Side-chain swaps in an antibody against a bacterial RNA-binding protein

The target is a bacterial RNA-binding protein: MTQDQTPARPAPADVIDLQDYLKLAGLVDTGGEAKYLIQSGEVRLNGEVETRRRKKIQRGDRVKLDGQEHVVDF

The starting antibody Fv, numbered sequentially along each chain, is: VH: EVQLVESGGGLVKPGGSLRLSCAASGFTFNKYWMHWVRQTPEKRLEWVATIKPSRNKSYFPDSVKGRFTISRDNAKNSLYLQMNSLRAEDTAVYYCARGDNGIVVSPFSQMSVWGQGTTVTVSS VL: DIVMTQTPLSLSVTPGQPASISCKSSQRLEAYGIVTMLNWYLQKPGQSPQLLIYYASRQFSGVPDRFSGSGSGTDFTLKISRVEAEDVGVYYCMQGLERTFTFGGGTKVEIK

A model of the two together, with the target as the first chain:
Amino acid sequence: MTQDQTPARPAPADVIDLQDYLKLAGLVDTGGEAKYLIQSGEVRLNGEVETRRRKKIQRGDRVKLDGQEHVVDF
Amino acid sequence: EVQLVESGGGLVKPGGSLRLSCAASGFTFNKYWMHWVRQTPEKRLEWVATIKPSRNKSYFPDSVKGRFTISRDNAKNSLYLQMNSLRAEDTAVYYCARGDNGIVVSPFSQMSVWGQGTTVTVSS
Amino acid sequence: DIVMTQTPLSLSVTPGQPASISCKSSQRLEAYGIVTMLNWYLQKPGQSPQLLIYYASRQFSGVPDRFSGSGSGTDFTLKISRVEAEDVGVYYCMQGLERTFTFGGGTKVEIK
């Protein structure tokens, strides 16, 4: 097999949906719990209430739930 | 200085019970996930319990589910493992370990700080 | 349960030479397609485990640069670029997918 000489493309920035971040961080156990908390206005993103479950979260974002703020570290 | 100190290990007969304690200091205990991990005589590491800082839920592998209970007293900076119906295969050094927190002080990382361990021997 | 298989079981290394440890999982460890739930630990003789690498490749605070992690999917590698006497001990990989945790069987590293 011949080697591909194309230069490596930069990796895209790592982002995930807010609902998936809540599950990843262990702040909820299920997608239904994430949906409920986000849509009811219980979650703050970077200081503002966020109600969109599919809002993209990246490294350095600050997610607040239950009086605790979490810095995205992936 | 972050410290975790386990206690309560000892010799116990099969079918018996034992309660382990972990005293935490040097950090805001109530913000952190906490875990118990054991190391068998064969040096295998096995996760045995996890407890959230908020919402107070706990998680266990099938091997101990129904026999072990994890709890915490955030006012006393203490973590506990109640072990019932002990079996020979529960013989191990038991560590408490600090998990993730919700504060910007450190990155999310699982089991980043471990205690020195306490030895549980289950033998006739 | 996710099975974590480490190779080799033991490793004898001349001081200053590189070392490489493999960890293979029975399932992919990416959460949501981008976050790899794989940690590496070192247990030095007479000590409890200490975290070296998280998210497969991120160095934990205070870990020397000679330790690096790589891999994705089901195949992961820990490399020590130049082994020093203080690196002796047992190395463990751990998966943390969905906050269930499984350790590899360990790799003992010795100086020859």

However plausible they look, all structures and binding effects here are computed, not measured.

The first step is heavy K57→R/F108→Y, and the model reports improved binding over the start. Heavy K57 forms a salt bridge with target D29, while arginine's broader charged tip reaches target E33 as well. Heavy Y108 grazes target L24 and A25, where phenylalanine grazed only A25. Heavy K52 loses its own bridge to target D29. Either swap could be responsible, and both enter the reference, the best design so far.

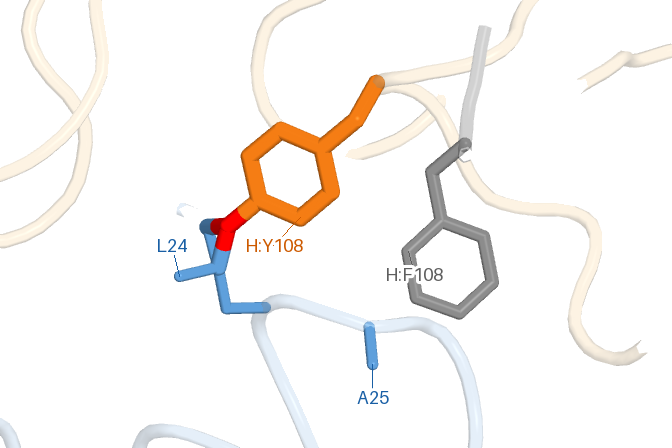
Heavy F108→Y beside target L24 and A25, with the old binder laid onto the new pose, the old side chain gray, the new one orange and target residues blue. These views use one predicted model apiece and draw its polar contacts as dashes; the text follows the consensus of the predictions, so the two can differ.

Given heavy K52→I/Y59→V, the variant is expected to fall short of the reference. Heavy I52 rests against target G26 but cannot make lysine's hydrogen bond to its backbone. Heavy V59 loses tyrosine's hydrogen bond and packing with target D29, and the pose shifts. This target loop probably prefers hydrogen-bond donors to pure hydrocarbon.

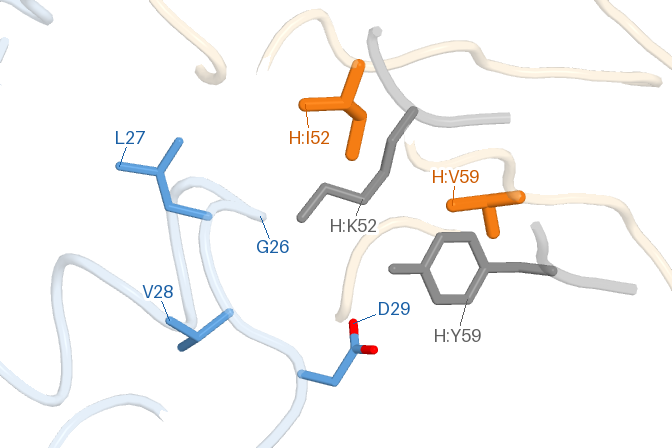
Heavy K52→I/Y59→V with target G26, L27, V28 and D29.

With heavy R57→M and light V35→I/R58→F, predicted association seems to deteriorate. In the reference, heavy R57 pairs with target D29 and E33, light V35 sits against target L24 and F74, and light R58 bonds to the backbone of target D73. Removing the arginines may be costly, but the variant cannot be placed reliably, so its contacts are unknown.

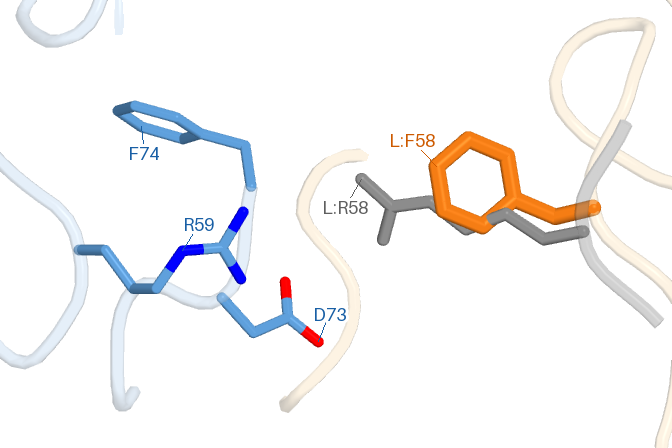
Light R58→F with target R59, D73 and F74.

The variant with heavy I103→V and light I34→P, built from the same reference, is predicted to be a far weaker binder. Heavy I103 only brushes target E69, whereas light I34 nestles among target D14, I16, L24 and F74. Proline could sacrifice that packing and distort CDR-L1, though the new pose is too uncertain to tell.

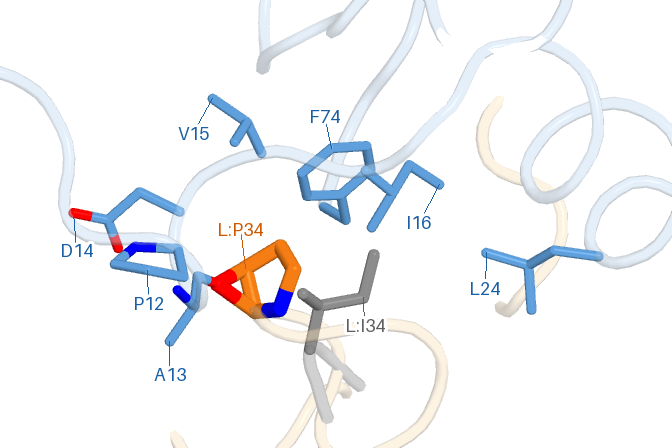
Light I34→P with target P12 through I16, L24 and F74.

For heavy V104→S/P107→G, the model returns improved binding. Neither original CDR-H3 residue holds a lasting target contact, and afterward heavy S104 merely grazes target D73. Elsewhere, the heavy K31 backbone gains a hydrogen bond to target Q68, and heavy Y108 settles against target A25. A more flexible loop may let other residues seat better. Both swaps carry forward.

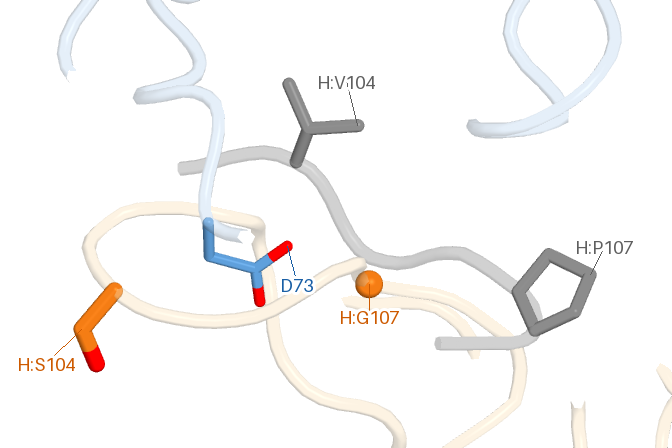
Heavy V104→S/P107→G near target D73, with the old binder laid onto the new pose.

Given heavy Q110→E and light M37→L/F101→L, the variant is expected to roughly equal the reference. Heavy position 110 loses a faint contact with target D73, light position 37 gains one with target L24, and light position 101 stays out of contact. Such marginal changes fit the result, and the reference stands.

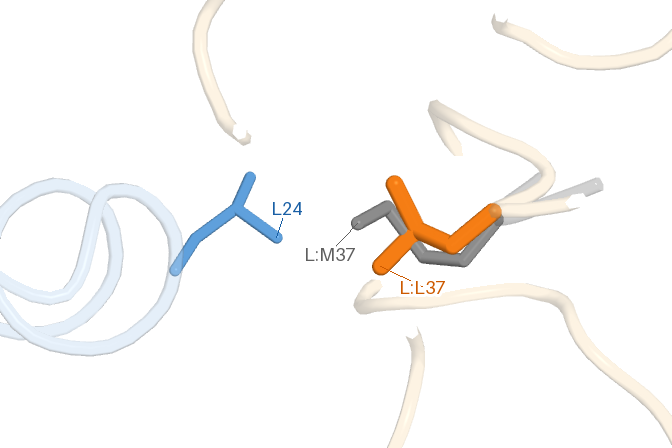
Light M37→L beside target L24.

With heavy S106→D and light I34→N, modelled binding appears to weaken. Where heavy S106 only skimmed target D73, aspartate hydrogen-bonds to target Y21 and H70. Light N34, however, gives up isoleucine's packing with target D14, I16 and F74. The pose shifts, and heavy R57 loses its bridge to target E33. The new bonds apparently do not repay these losses.

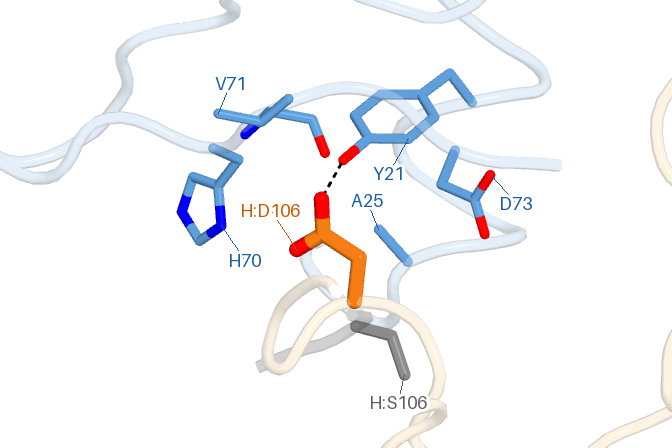
Heavy S106→D with target Y21, A25, H70, V71 and D73.

Built from the reference, the variant with heavy R55→Y/Y108→F and light R99→A is computed to be much the weaker binder. Heavy R55's salt bridge to target D66 disappears, as do light R99's bridge to target D29 and its bond to the target K23 backbone. Heavy F108 loses tyrosine's packing and its bond to the target L24 backbone. Every swap removes a polar link, so none can be singled out.

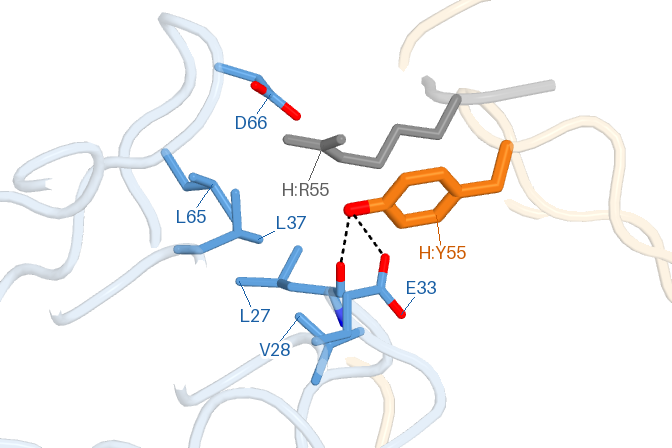
Heavy R55→Y with target L27, V28, E33, L37, L65 and D66.

The model's output for heavy K31→N/W33→F/K52→Q is improved binding. Locally, little changes: heavy N31 keeps the backbone bond to target Q68, heavy F33 still lies against target G26, and heavy Q52 bonds to the backbone of target G26, though no longer L27. Elsewhere, heavy N101 bonds to target D73, light Y32 reaches target I16 and light M37 meets target L24, while some backbone bonds vanish. The benefit may therefore be indirect. This becomes the reference.

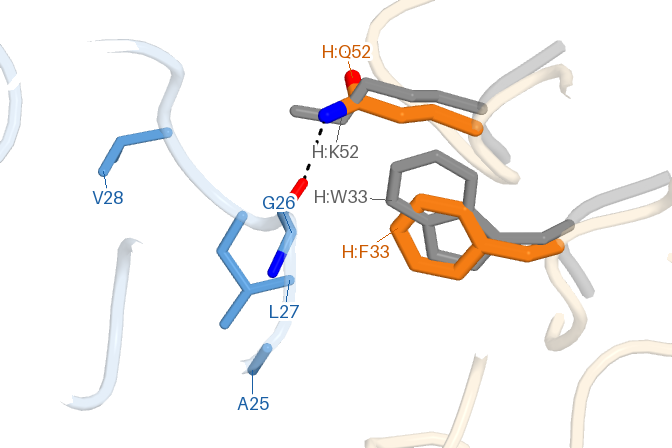
Heavy W33→F/K52→Q with target A25, G26, L27 and V28.

Given light I34→N/Y55→N, binding is expected to fall far short of the reference. Light position 34 leaves target D14, V15 and I16 for P10. Light N55 loses tyrosine's hydrogen bond to target D73 and its packing across D73 and F74, and the pose moves. Small polar amides seem poor substitutes for side chains that cover this partly hydrophobic surface.

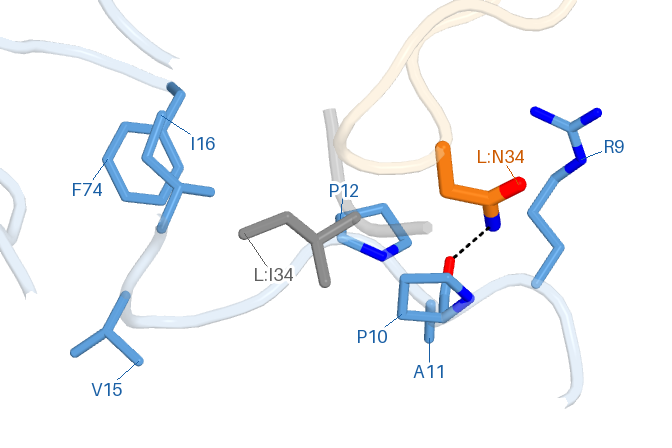
Light I34→N with target R9 through P12, V15, I16 and F74.

With heavy D100→P/S104→T/Y108→F, predicted association seems to hold. Heavy position 100 has no lasting target contact either way. Heavy T104 trades serine's bond to the target V71 backbone for packing against target H70, and heavy F108 covers target A25 and G26 as tyrosine does. The exchanges appear to balance, and the swaps are not kept.

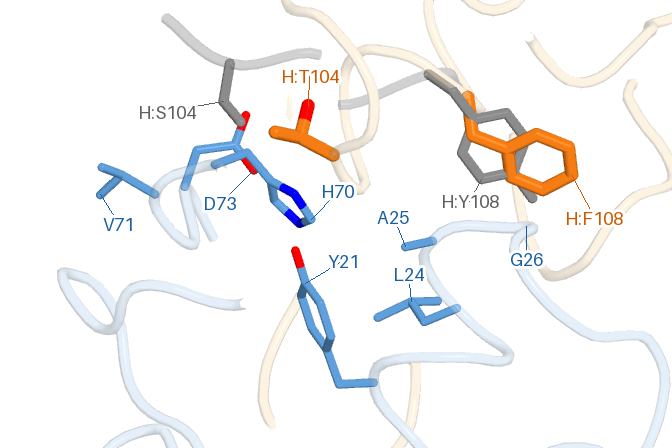
Heavy S104→T/Y108→F with target Y21, L24, A25, G26, H70, V71 and D73, the old binder laid onto the new pose.

The next step builds heavy Y108→F and light Q59→R into the reference, giving a weaker predicted binder. This time heavy F108 only brushes target A25, losing tyrosine's fuller contact with A25 and G26. Light position 59 stays off the target. Since phenylalanine packed well in the previous step, its fit probably depends on the accompanying swaps.

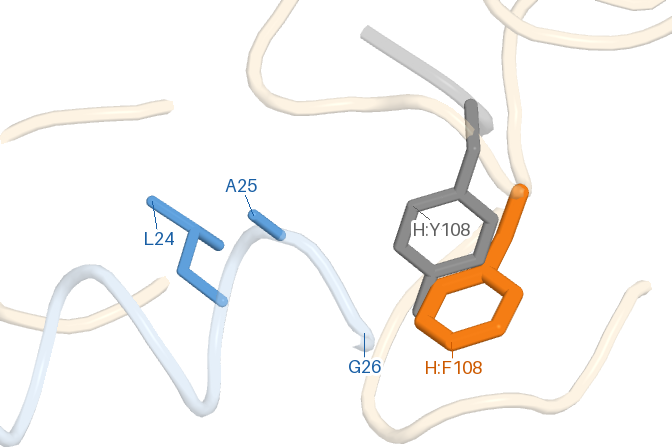
Heavy Y108→F with target L24, A25 and G26.

For heavy Q52→Y/Y108→F and light Y32→R, the model reports greatly impaired binding. Heavy Y52 hydrogen-bonds to target D29 instead of the G26 backbone, and heavy F108 keeps target G26 but loses A25. Light R32 still lies along target D20, K23 and L24, but loses I16 and brings a positive charge close to K23. Repulsion there plausibly adds to the lost packing.

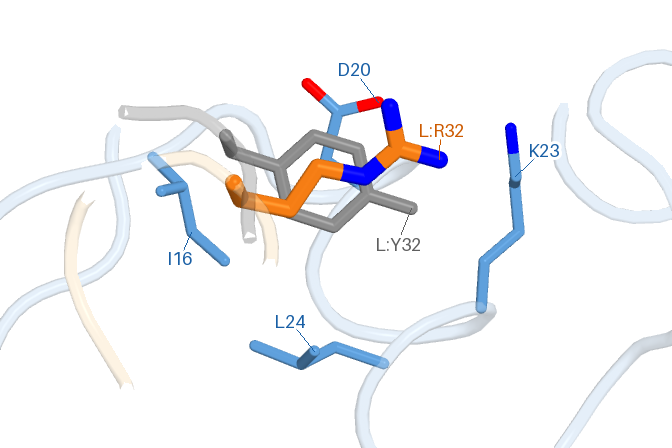
Light Y32→R with target I16, D20, K23 and L24.

Given heavy G99→A and light F101→L, the variant is expected to surpass the reference. Neither position holds the target before or after, so direct contacts do not explain this. The CDR3 loops may settle differently: light R99 gains packing and a backbone bond at target G26. Light R58 also regains its bond to the target D73 backbone. Light F101→L appeared earlier in a neutral step, but neither swap is tested alone. Both are kept.

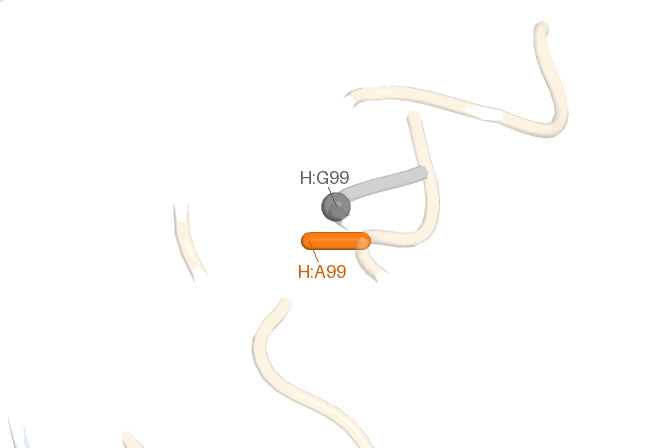
Heavy G99→A, with no target residue near enough to draw.

With heavy I103→D and light R58→Q, computed association seems to deteriorate. Heavy D103 loses a slight contact with target V71. Light Q58 removes a positive charge near target R59, but also forfeits arginine's hydrogen bonds to the backbone of target D73 and F74. Those bonds may be worth more than the relief from repulsion.

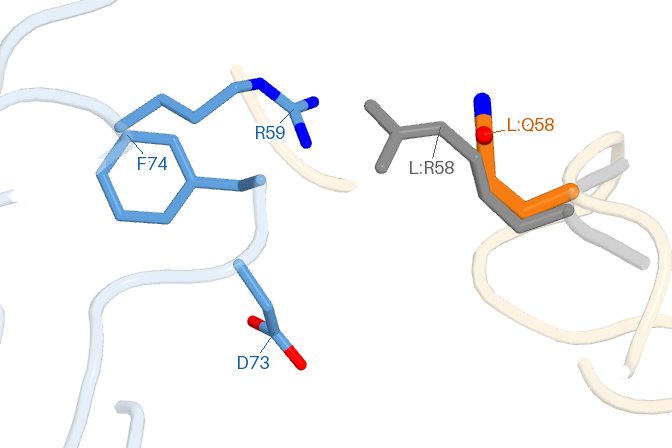
Light R58→Q with target R59, D73 and F74.

The light I34→L/R99→K variant, made from the reference, is predicted to be the weaker binder. Leucine meets the same target residues as isoleucine: D14, I16 and F74. Lysine keeps the bridge to target D29 and the bond to the V28 backbone, but loses the bond to the G26 backbone. Arginine's ability to donate in several directions may matter, as may isoleucine's shape.

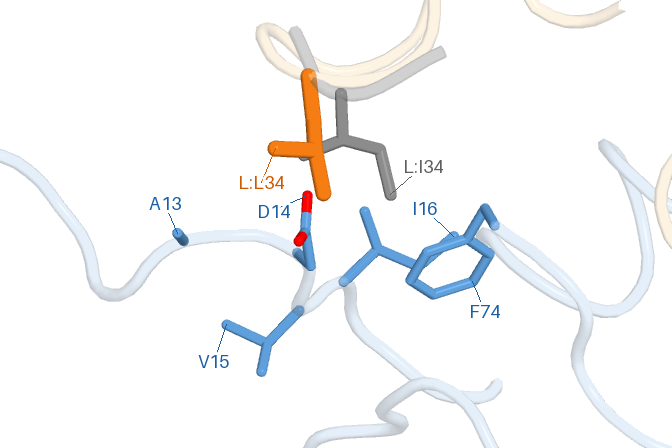
Light I34→L with target A13, D14, V15, I16 and F74.

The best design overall carries heavy K31→N/W33→F/K52→Q/K57→R/G99→A/V104→S/P107→G/F108→Y and light F101→L. It is predicted to bind far better than the start, with moderate confidence in the modelled interface.

Its sequence is: VH: EVQLVESGGGLVKPGGSLRLSCAASGFTFNNYFMHWVRQTPEKRLEWVATIQPSRNRSYFPDSVKGRFTISRDNAKNSLYLQMNSLRAEDTAVYYCARADNGISVSGYSQMSVWGQGTTVTVSS VL: DIVMTQTPLSLSVTPGQPASISCKSSQRLEAYGIVTMLNWYLQKPGQSPQLLIYYASRQFSGVPDRFSGSGSGTDFTLKISRVEAEDVGVYYCMQGLERTLTFGGGTKVEIK

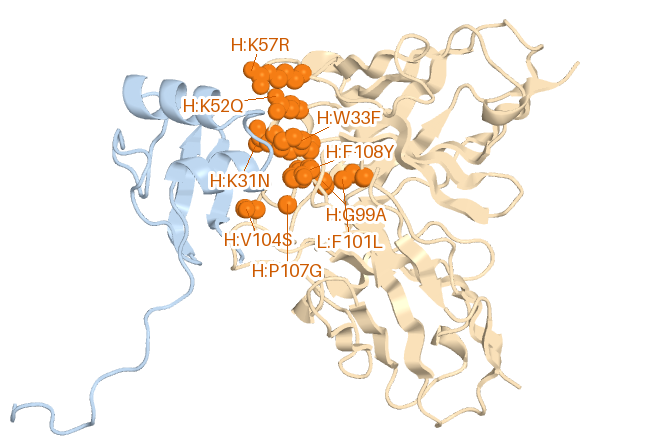
The whole final complex, with the target pale blue, the binder pale orange and side chains that differ from the start as orange spheres.

Because the swaps come in groups, the lessons for single positions are inferences. The predictions favor positive charge facing the target's acids: arginine at heavy 55 for target E42 and D66, at heavy 57 for target D29 and E33, and at light 99 for target D29. They also favor donors for exposed backbone, with heavy Q52 and light R99 at target G26, heavy S104 at target V71, and light R58 at target D73 and F74. Tyrosines at heavy 59 and light 55 combine packing with hydrogen bonds to target D29 and D73, respectively.

Over target I16, L24 and F74, the predictions favor aromatic and branched hydrophobic cover from light Y32, I34 and V35, while the rings of heavy F33 and Y108 lie around target G26. They disfavor designs that put asparagine or proline at light 34, bring a positive charge beside target K23 at light 32, strip the donors from heavy 52 and 59, or trade away the interface arginines.